Nanobody recognition of a Sphingomonas histidine kinase

The target, a Sphingomonas histidine kinase or possibly one domain of it: MGDARAWGFFDSDAPFDEETRARLLAEGIVRATWESAPDGLIEIDSPSWRFYTGQSFDDWKGYGWLTAIHPEDRIATVTQWRNTVQDQQAVDAEYRLKGQDGNYRWMHVHAVPLRDENGKIIKWFGVNIDIHDSKAKGIRP

The starting nanobody, numbered sequentially along its chain: QVQLQESGGGLVQAGGSLRLSCAASGNSISRDVMGWYRQAPGKEREFVAAIIGIRDTFYADSVKGRFTISRDNAKNTVYLQMNSLKPEDTAVYYCASLTRDYWGQGTQVTVSS

Here is the predicted structure of the unmutated complex.
Amino acid sequence: MGDARAWGFFDSDAPFDEETRARLLAEGIVRATWESAPDGLIEIDSPSWRFYTGQSFDDWKGYGWLTAIHPEDRIATVTQWRNTVQDQQAVDAEYRLKGQDGNYRWMHVHAVPLRDENGKIIKWFGVNIDIHDSKAKGIRP
Amino acid sequence: QVQLQESGGGLVQAGGSLRLSCAASGNSISRDVMGWYRQAPGKEREFVAAIIGIRDTFYADSVKGRFTISRDNAKNTVYLQMNSLKPEDTAVYYCASLTRDYWGQGTQVTVSS
Repeated sequence: MGDARAWGFFDSDAPFDEETRARLLAEGIVRATWESAPDGLIEIDSPSWRFYTGQSFDDWKGYGWLTAIHPEDRIATVTQWRNTVQDQQAVDAEYRLKGQDGNYRWMHVHAVPLRDENGKIIKWFGVNIDIHDSKAKGIRP
Repeated sequence: QVQLQESGGGLVQAGGSLRLSCAASGNSISRDVMGWYRQAPGKEREFVAAIIGIRDTFYADSVKGRFTISRDNAKNTVYLQMNSLKPEDTAVYYCASLTRDYWGQGTQVTVSS
């Protein structure tokens, strides 16, 4: 498994390398990847999100993804995401995500903006990394 | 710009019910995550309830089973049905957009023992 540094948390661009992302999804370290519109709304489907959470696209689009997040984590998560979109900077977040089996697991979420040549954000990319076992042992994600 | 205006507060005996309304004007709130917060004298503002989309709701433990949040997007309005009220529910109740950080001015709810 390795520590959080092995997953590229300390390199802002590492989680969004297509080959690395595909490998991490295949190995089960990354449970979901996603993208959003510049204003933070989910408008593009993610098969890995649907597979992990069991939500349909109609269920998780917009802000519907919050319903897969543990109720205790929803306010902090939506607040942090709003602030991230307003601040236009990469973010690292943690929340508990409900899988298809109904169980919540701690995720480390890294999201970064993709910008055009003028610096305008054209979308956000994000990954959800399963840190539940590491967090239970007190290891920093 | 969205302006939020709460109504329906007042004085009620313990065990009673109140229905709060939050009317939005200036822009639609239909895509927002909407919620209710409350602040009792001398305490910090605390989360009460939120609604995601049309039907997906969640609540603070202290009100779960007694309070119900709902929305009517055609009326650009959010509601809080408060049942089985207790003296500790006494507070100013605020409607808010959690996604755009808009807040109403608040409505007083007082529950007498």

All structures and outcomes described here were computed, and no affinity was measured.

1. The first step changed the nanobody's isoleucine 52 to tryptophan and phenylalanine 58 to methionine, both in CDR2. The starting design had no reliable pose from which to read contacts. The edits probably left it binding far more tightly, and it became the working design. Trp52 lay against target Leu66 and Arg74 and hydrogen-bonded to Thr67, while Met58 rested on target Arg74 and Ile75. A broad ring and a flexible nonpolar chain plausibly suited this helical surface, though their contributions were not separated.

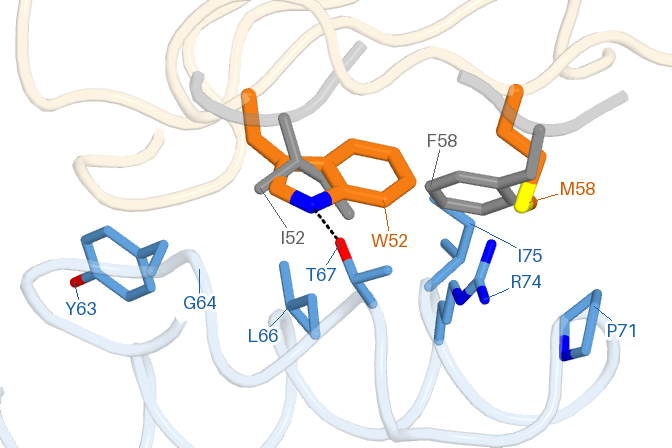
Isoleucine 52 to tryptophan and phenylalanine 58 to methionine near target Leu66, Thr67, Arg74 and Ile75, with old side chains gray, new ones orange and target residues blue. In every panel, a dashed line is a polar contact in that particular model; only those that persist from model to model count as bonds in the text.

2. Arginine 31 to methionine in CDR1 was paired with arginine 100 to tyrosine in CDR3. Arg31 had touched target Leu41 and formed a salt bridge with Glu43; Arg100 had grazed target Arg82 and Gln86. With these edits, the nanobody likely ranked far below the working design, and both were dropped. Met31 only brushed target Gly62 and Tyr63, and Tyr100 only Asp39 and Arg82. An ion pair had been traded for glancing contacts, which may explain part of the loss.

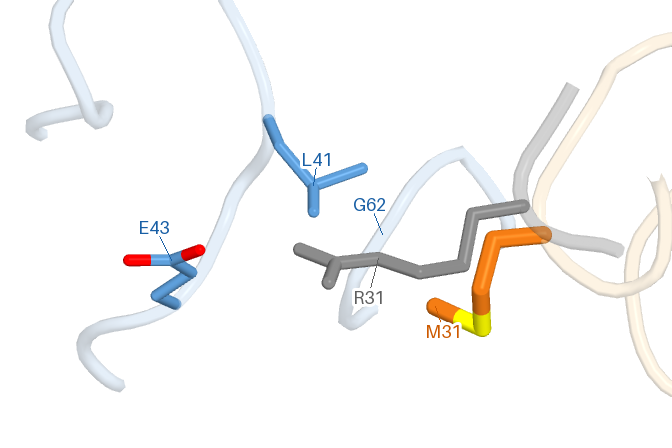
Arginine 31 to methionine near target Leu41, Glu43 and Gly62.

3. Next came tryptophan 52 to phenylalanine and, in CDR3, aspartate 101 to asparagine. Trp52 had bound target Leu66, Thr67 and Arg74, and Asp101 had formed a salt bridge with target Arg82. The prediction was a large regression, so neither edit was kept. Phe52 retained Leu66 and Arg74 but had no ring nitrogen to bond with Thr67, and the nanobody's Asp56 also lost its hydrogen bond to that threonine. Asn101 held Arg82 through a neutral hydrogen bond. Either weakening could have mattered.

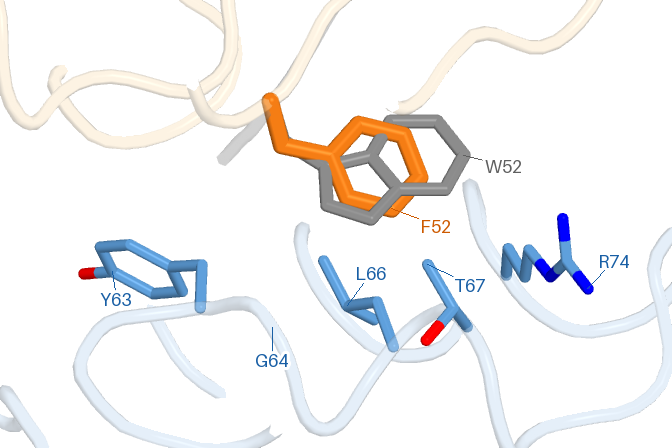
Tryptophan 52 to phenylalanine near target Leu66, Thr67 and Arg74.

4. This step combined glycine 53 to arginine in CDR2 with leucine 98 to isoleucine in CDR3. Gly53 had made no steady contact; Leu98 had touched target Val78 and hydrogen-bonded through its backbone to Arg82. The model suggested higher affinity than before, and both edits were carried forward. Arg53 reached target Gly64, bonded to the backbone of Asp58 and Asp59, and formed a salt bridge with Asp59. Ile98 kept only the backbone bond. A long cation reaching an acidic patch offered a plausible explanation, although it was not tested alone.

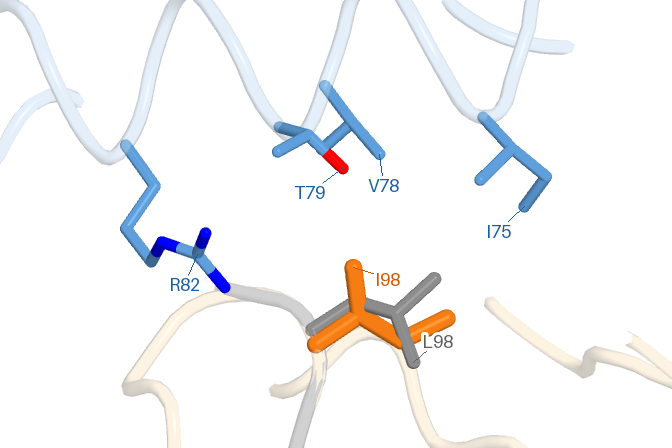
Leucine 98 to isoleucine near target Ile75, Val78 and Arg82.

5. The sole edit was isoleucine 54 to proline, at a CDR2 position with no steady target contact. Predicted binding was higher, and the proline joined the working design. It made no steady contact either, but nearby Asp56 now packed against target Thr67. Proline restricts the backbone and may have steadied the loop in a useful shape.

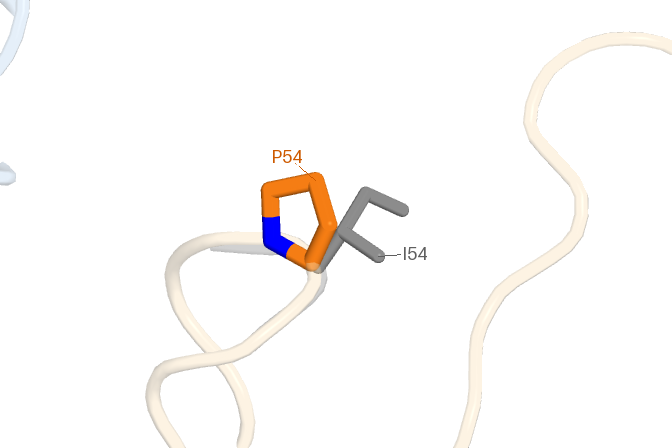
Isoleucine 54 to proline, with no target residue close enough to be drawn.

6. Alanine 50 to valine in CDR2 accompanied isoleucine 98 to threonine. Ala50 had grazed target Ile75, and Ile98 had supplied the backbone bond to target Arg82. In the presence of these edits, modelled binding appeared greatly diminished, and they were discarded. No reliable pose emerged. Crowding at position 50 or added polarity near the target's nonpolar helix face were possible causes.

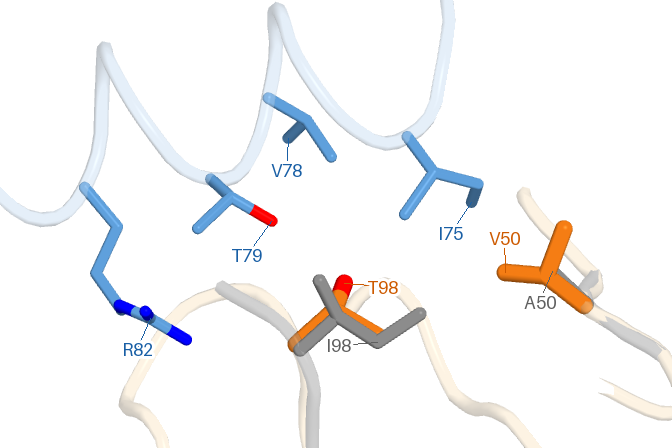
Isoleucine 98 to threonine and alanine 50 to valine, overlaid on the working design's pose near target Ile75, Val78 and Arg82.

7. The edits were aspartate 56 to asparagine in CDR2 and threonine 99 to isoleucine in CDR3. Asp56 had packed against and hydrogen-bonded to target Thr67, while Thr99 had touched target Tyr63. The pair probably left the nanobody binding far less tightly and was set aside. The variant could not be placed with confidence, so no contacts showed whether the lost charge or the added bulk was responsible.

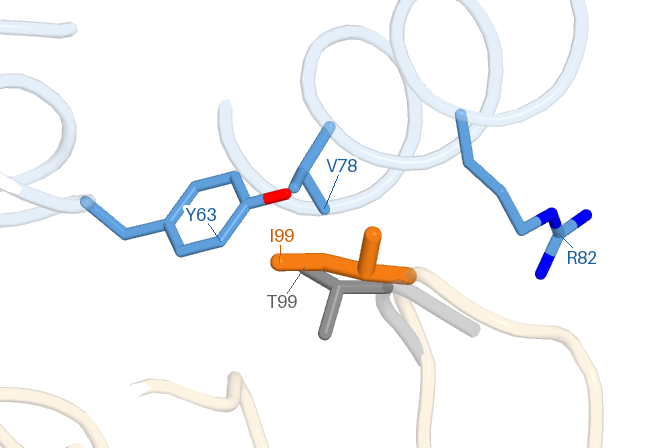
Threonine 99 to isoleucine, overlaid on the working design's pose near target Tyr63, Val78 and Arg82.

8. Arginine 31 to isoleucine was tried with isoleucine 98 to leucine. The old residues had provided the salt bridge to target Glu43 and the backbone bond to target Arg82, respectively. With these edits, the nanobody likely ranked below the working design, which stood. Ile31 touched target Leu41, and Leu98 kept the bond while adding target Ile75 and Val78. The extra nonpolar contact apparently did not make up for the ion pair, echoing step 2.

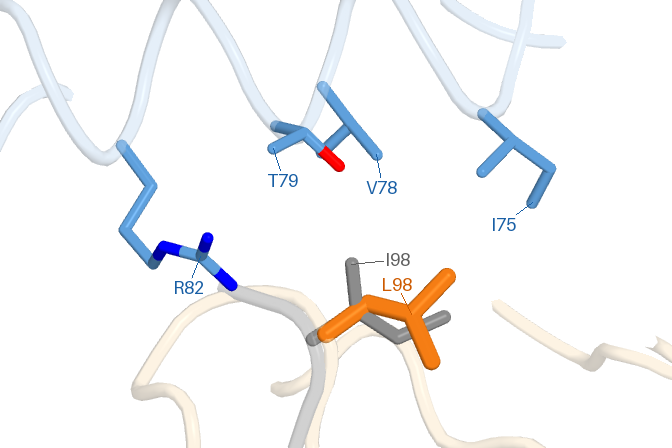
Isoleucine 98 to leucine near target Ile75, Val78 and Arg82.

9. Valine 33 to isoleucine in CDR1 came with tryptophan 52 to asparagine. Val33 had rested on target Tyr63 and Leu66, and Trp52 on target Leu66, Thr67 and Arg74. The computed result was a large regression, and both edits were abandoned. No dependable pose remained. A small amide could hardly cover the same surface as an indole ring, though the edit at 33 might also have contributed.

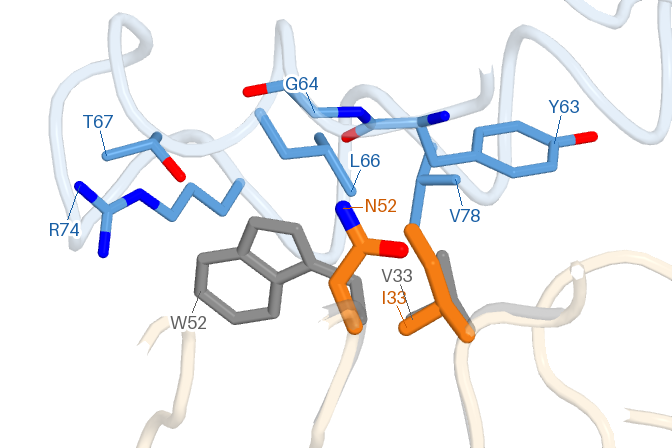
Tryptophan 52 to asparagine and valine 33 to isoleucine, overlaid on the working design's pose near target Tyr63, Leu66, Thr67 and Arg74.

10. This step made two edits, arginine 31 to glycine and tryptophan 52 to isoleucine. Arg31 had paired with target Glu43, and Trp52 had spanned target Leu66, Thr67 and Arg74. The model suggested lower affinity, so the working design was retained. Gly31 merely grazed target Tyr63, and Ile52 kept only Leu66. The nanobody's Arg53 gained a hydrogen bond to Thr67 but lost its salt bridge with target Asp59. Shortening both side chains seemed to disturb their neighbours as well.

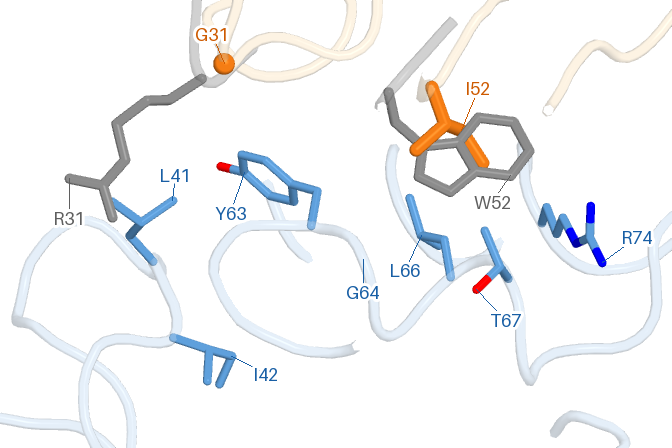
Tryptophan 52 to isoleucine and arginine 31 to glycine near target Leu41, Tyr63, Leu66, Thr67 and Arg74.

11. Aspartate 101 to asparagine was now tested alone, at the residue that had formed a salt bridge with target Arg82. Predicted binding was about steady, and the aspartate was kept. Asn101 packed against Arg82 and hydrogen-bonded to it, so a neutral polar partner seemed sufficient. This pointed to Phe52 as the likelier cause of the loss in step 3, although the working design had since changed.

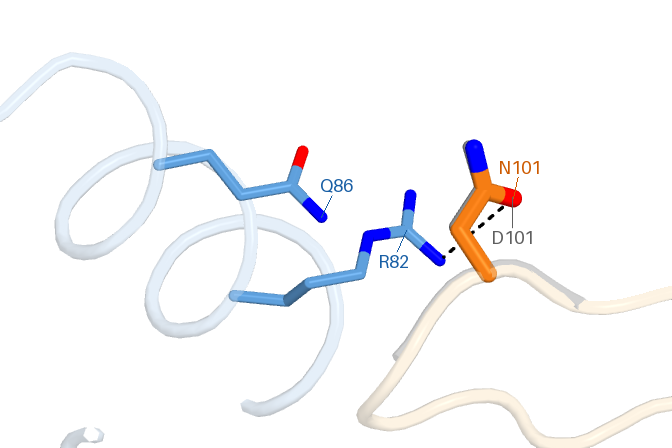
Aspartate 101 to asparagine near target Arg82 and Gln86.

12. Tryptophan 52 to isoleucine was combined with threonine 99 to serine. Trp52 had engaged target Leu66, Thr67 and Arg74, and Thr99 target Tyr63. In their presence, modelled binding appeared diminished, and neither edit was adopted. Ser99 still touched Tyr63, while Ile52 reached only Tyr63 and Leu66. The nanobody's Val33 lost Leu66, and its Arg53 replaced Asp56 in bonding to Thr67. As in step 10, a smaller residue at 52 probably supported the surrounding contacts less well.

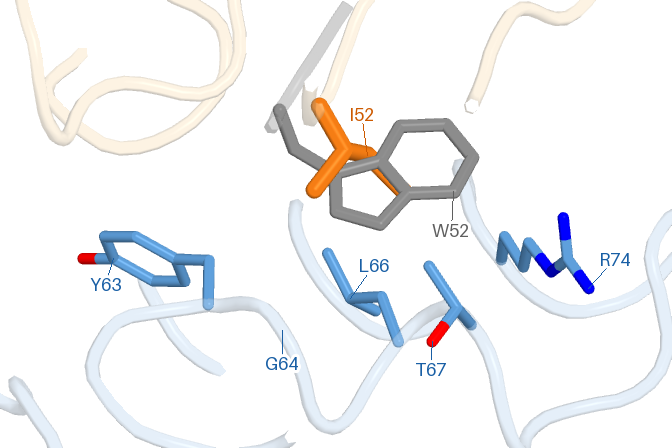
Tryptophan 52 to isoleucine near target Tyr63, Leu66, Thr67 and Arg74.

13. The edits were aspartate 56 to serine and aspartate 101 to histidine. These carboxylates had bonded to target Thr67 and Arg82, respectively. Probably the pair left the nanobody binding far less tightly, and it was rejected. Without a trustworthy pose, the cause stayed uncertain. Serine offers neither the charge nor the reach of aspartate, and histidine may have fitted poorly beside an arginine.

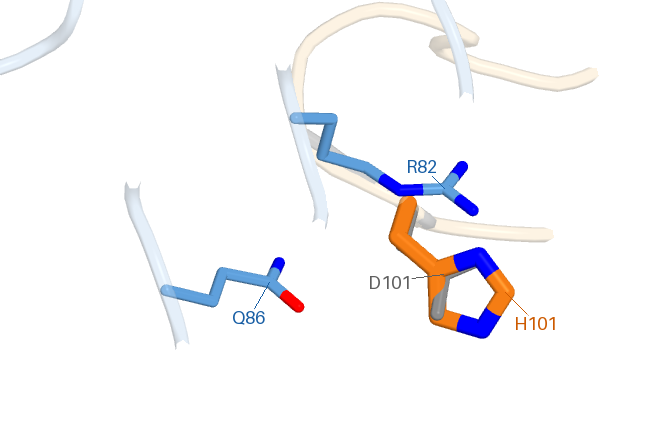
Aspartate 101 to histidine, overlaid on the working design's pose near target Arg82 and Gln86.

14. The single edit, aspartate 101 to isoleucine, again concerned the salt-bridge partner of target Arg82. With it, the nanobody likely ranked far below the working design, which went unchanged. Ile101 still lay against Arg82 but could not hydrogen-bond through its side chain. Since asparagine had been tolerated, this position seemed to need a polar partner for the arginine more than a negative charge.

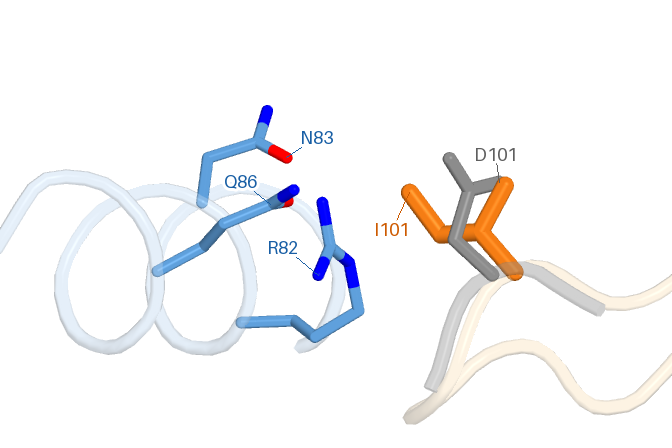
Aspartate 101 to isoleucine near target Arg82, Asn83 and Gln86.

15. Valine 33 to leucine was paired with threonine 99 to isoleucine. Both old residues had touched target Tyr63, and Val33 also Leu66. The prediction was an improvement, and both edits entered the working design. Leu33 additionally reached target Val78, as did the nanobody's Met58. Ile99 packed against target Tyr63, Trp81, Arg82 and Val85, and its backbone bonded to Gln86. Trp52 shifted onto target Gly62 and Tyr63, giving up its earlier packing and its bond to Thr67, which was evidently dispensable here. The larger aliphatic side chains probably filled the nonpolar surface between Tyr63 and the adjacent helix more completely.

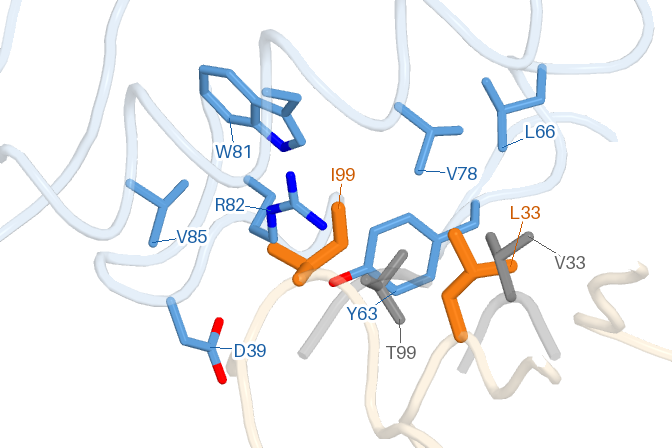
Threonine 99 to isoleucine and valine 33 to leucine near target Tyr63, Leu66, Val78, Trp81, Arg82 and Val85.

16. Aspartate 56 to asparagine was tested by itself, at a residue that had packed against target Thr67. The model suggested far lower affinity, and the aspartate stayed. Asn56 gained a hydrogen bond to Thr67, while the nanobody's Leu33 lost target Leu66. These small changes did not explain so large a loss. The negative charge may have mattered, and this edit probably accounted for the result of step 7 as well.

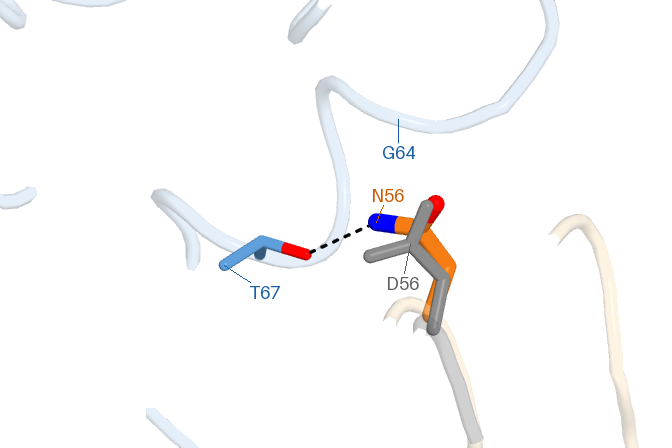
Aspartate 56 to asparagine near target Gly64 and Thr67.

The best design was that of step 15, carrying Leu33, Trp52, Arg53, Pro54, Met58, Ile98 and Ile99. It had a confidently modelled interface and was predicted to bind far better than the start.

Its sequence: QVQLQESGGGLVQAGGSLRLSCAASGNSISRDLMGWYRQAPGKEREFVAAIWRPRDTMYADSVKGRFTISRDNAKNTVYLQMNSLKPEDTAVYYCASIIRDYWGQGTQVTVSS

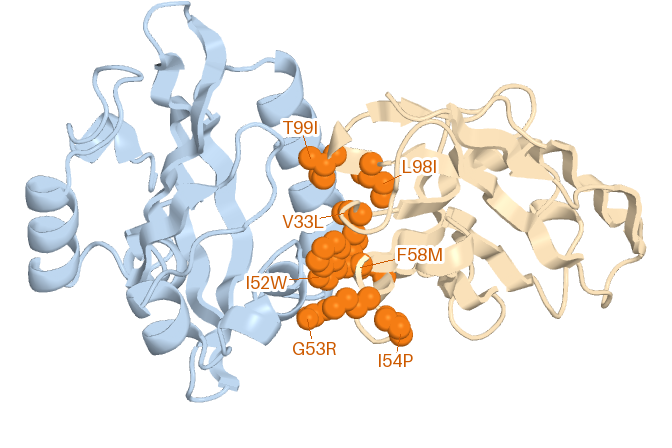
The final complex, with the target pale blue, the nanobody pale orange and the side chains that differ from the start as orange spheres.

For this target, the predictions favored a nonpolar centre with polar contacts around it. The nanobody's Leu33, Phe47, Met58, Ile98 and Ile99 together covered target Tyr63, Leu66 and the helix face from Arg74 to Val85, with the large ring of Trp52 alongside. Most of these residues arrived in pairs, so their individual worth remained uncertain. At the edges, the favored nanobody residues were Arg31 opposite target Glu43, Arg53 bonding to the backbone of target Asp58 and Asp59, Asp56 beside target Thr67, and aspartate or asparagine at 101 against target Arg82. Proline at 54 helped without steadily touching the target.

The clearest things to avoid, by these predictions, were asparagine at 56 and isoleucine at 101, each costly on its own. Every variant that shrank Trp52 or replaced Arg31 also fared worse, though always alongside a second edit.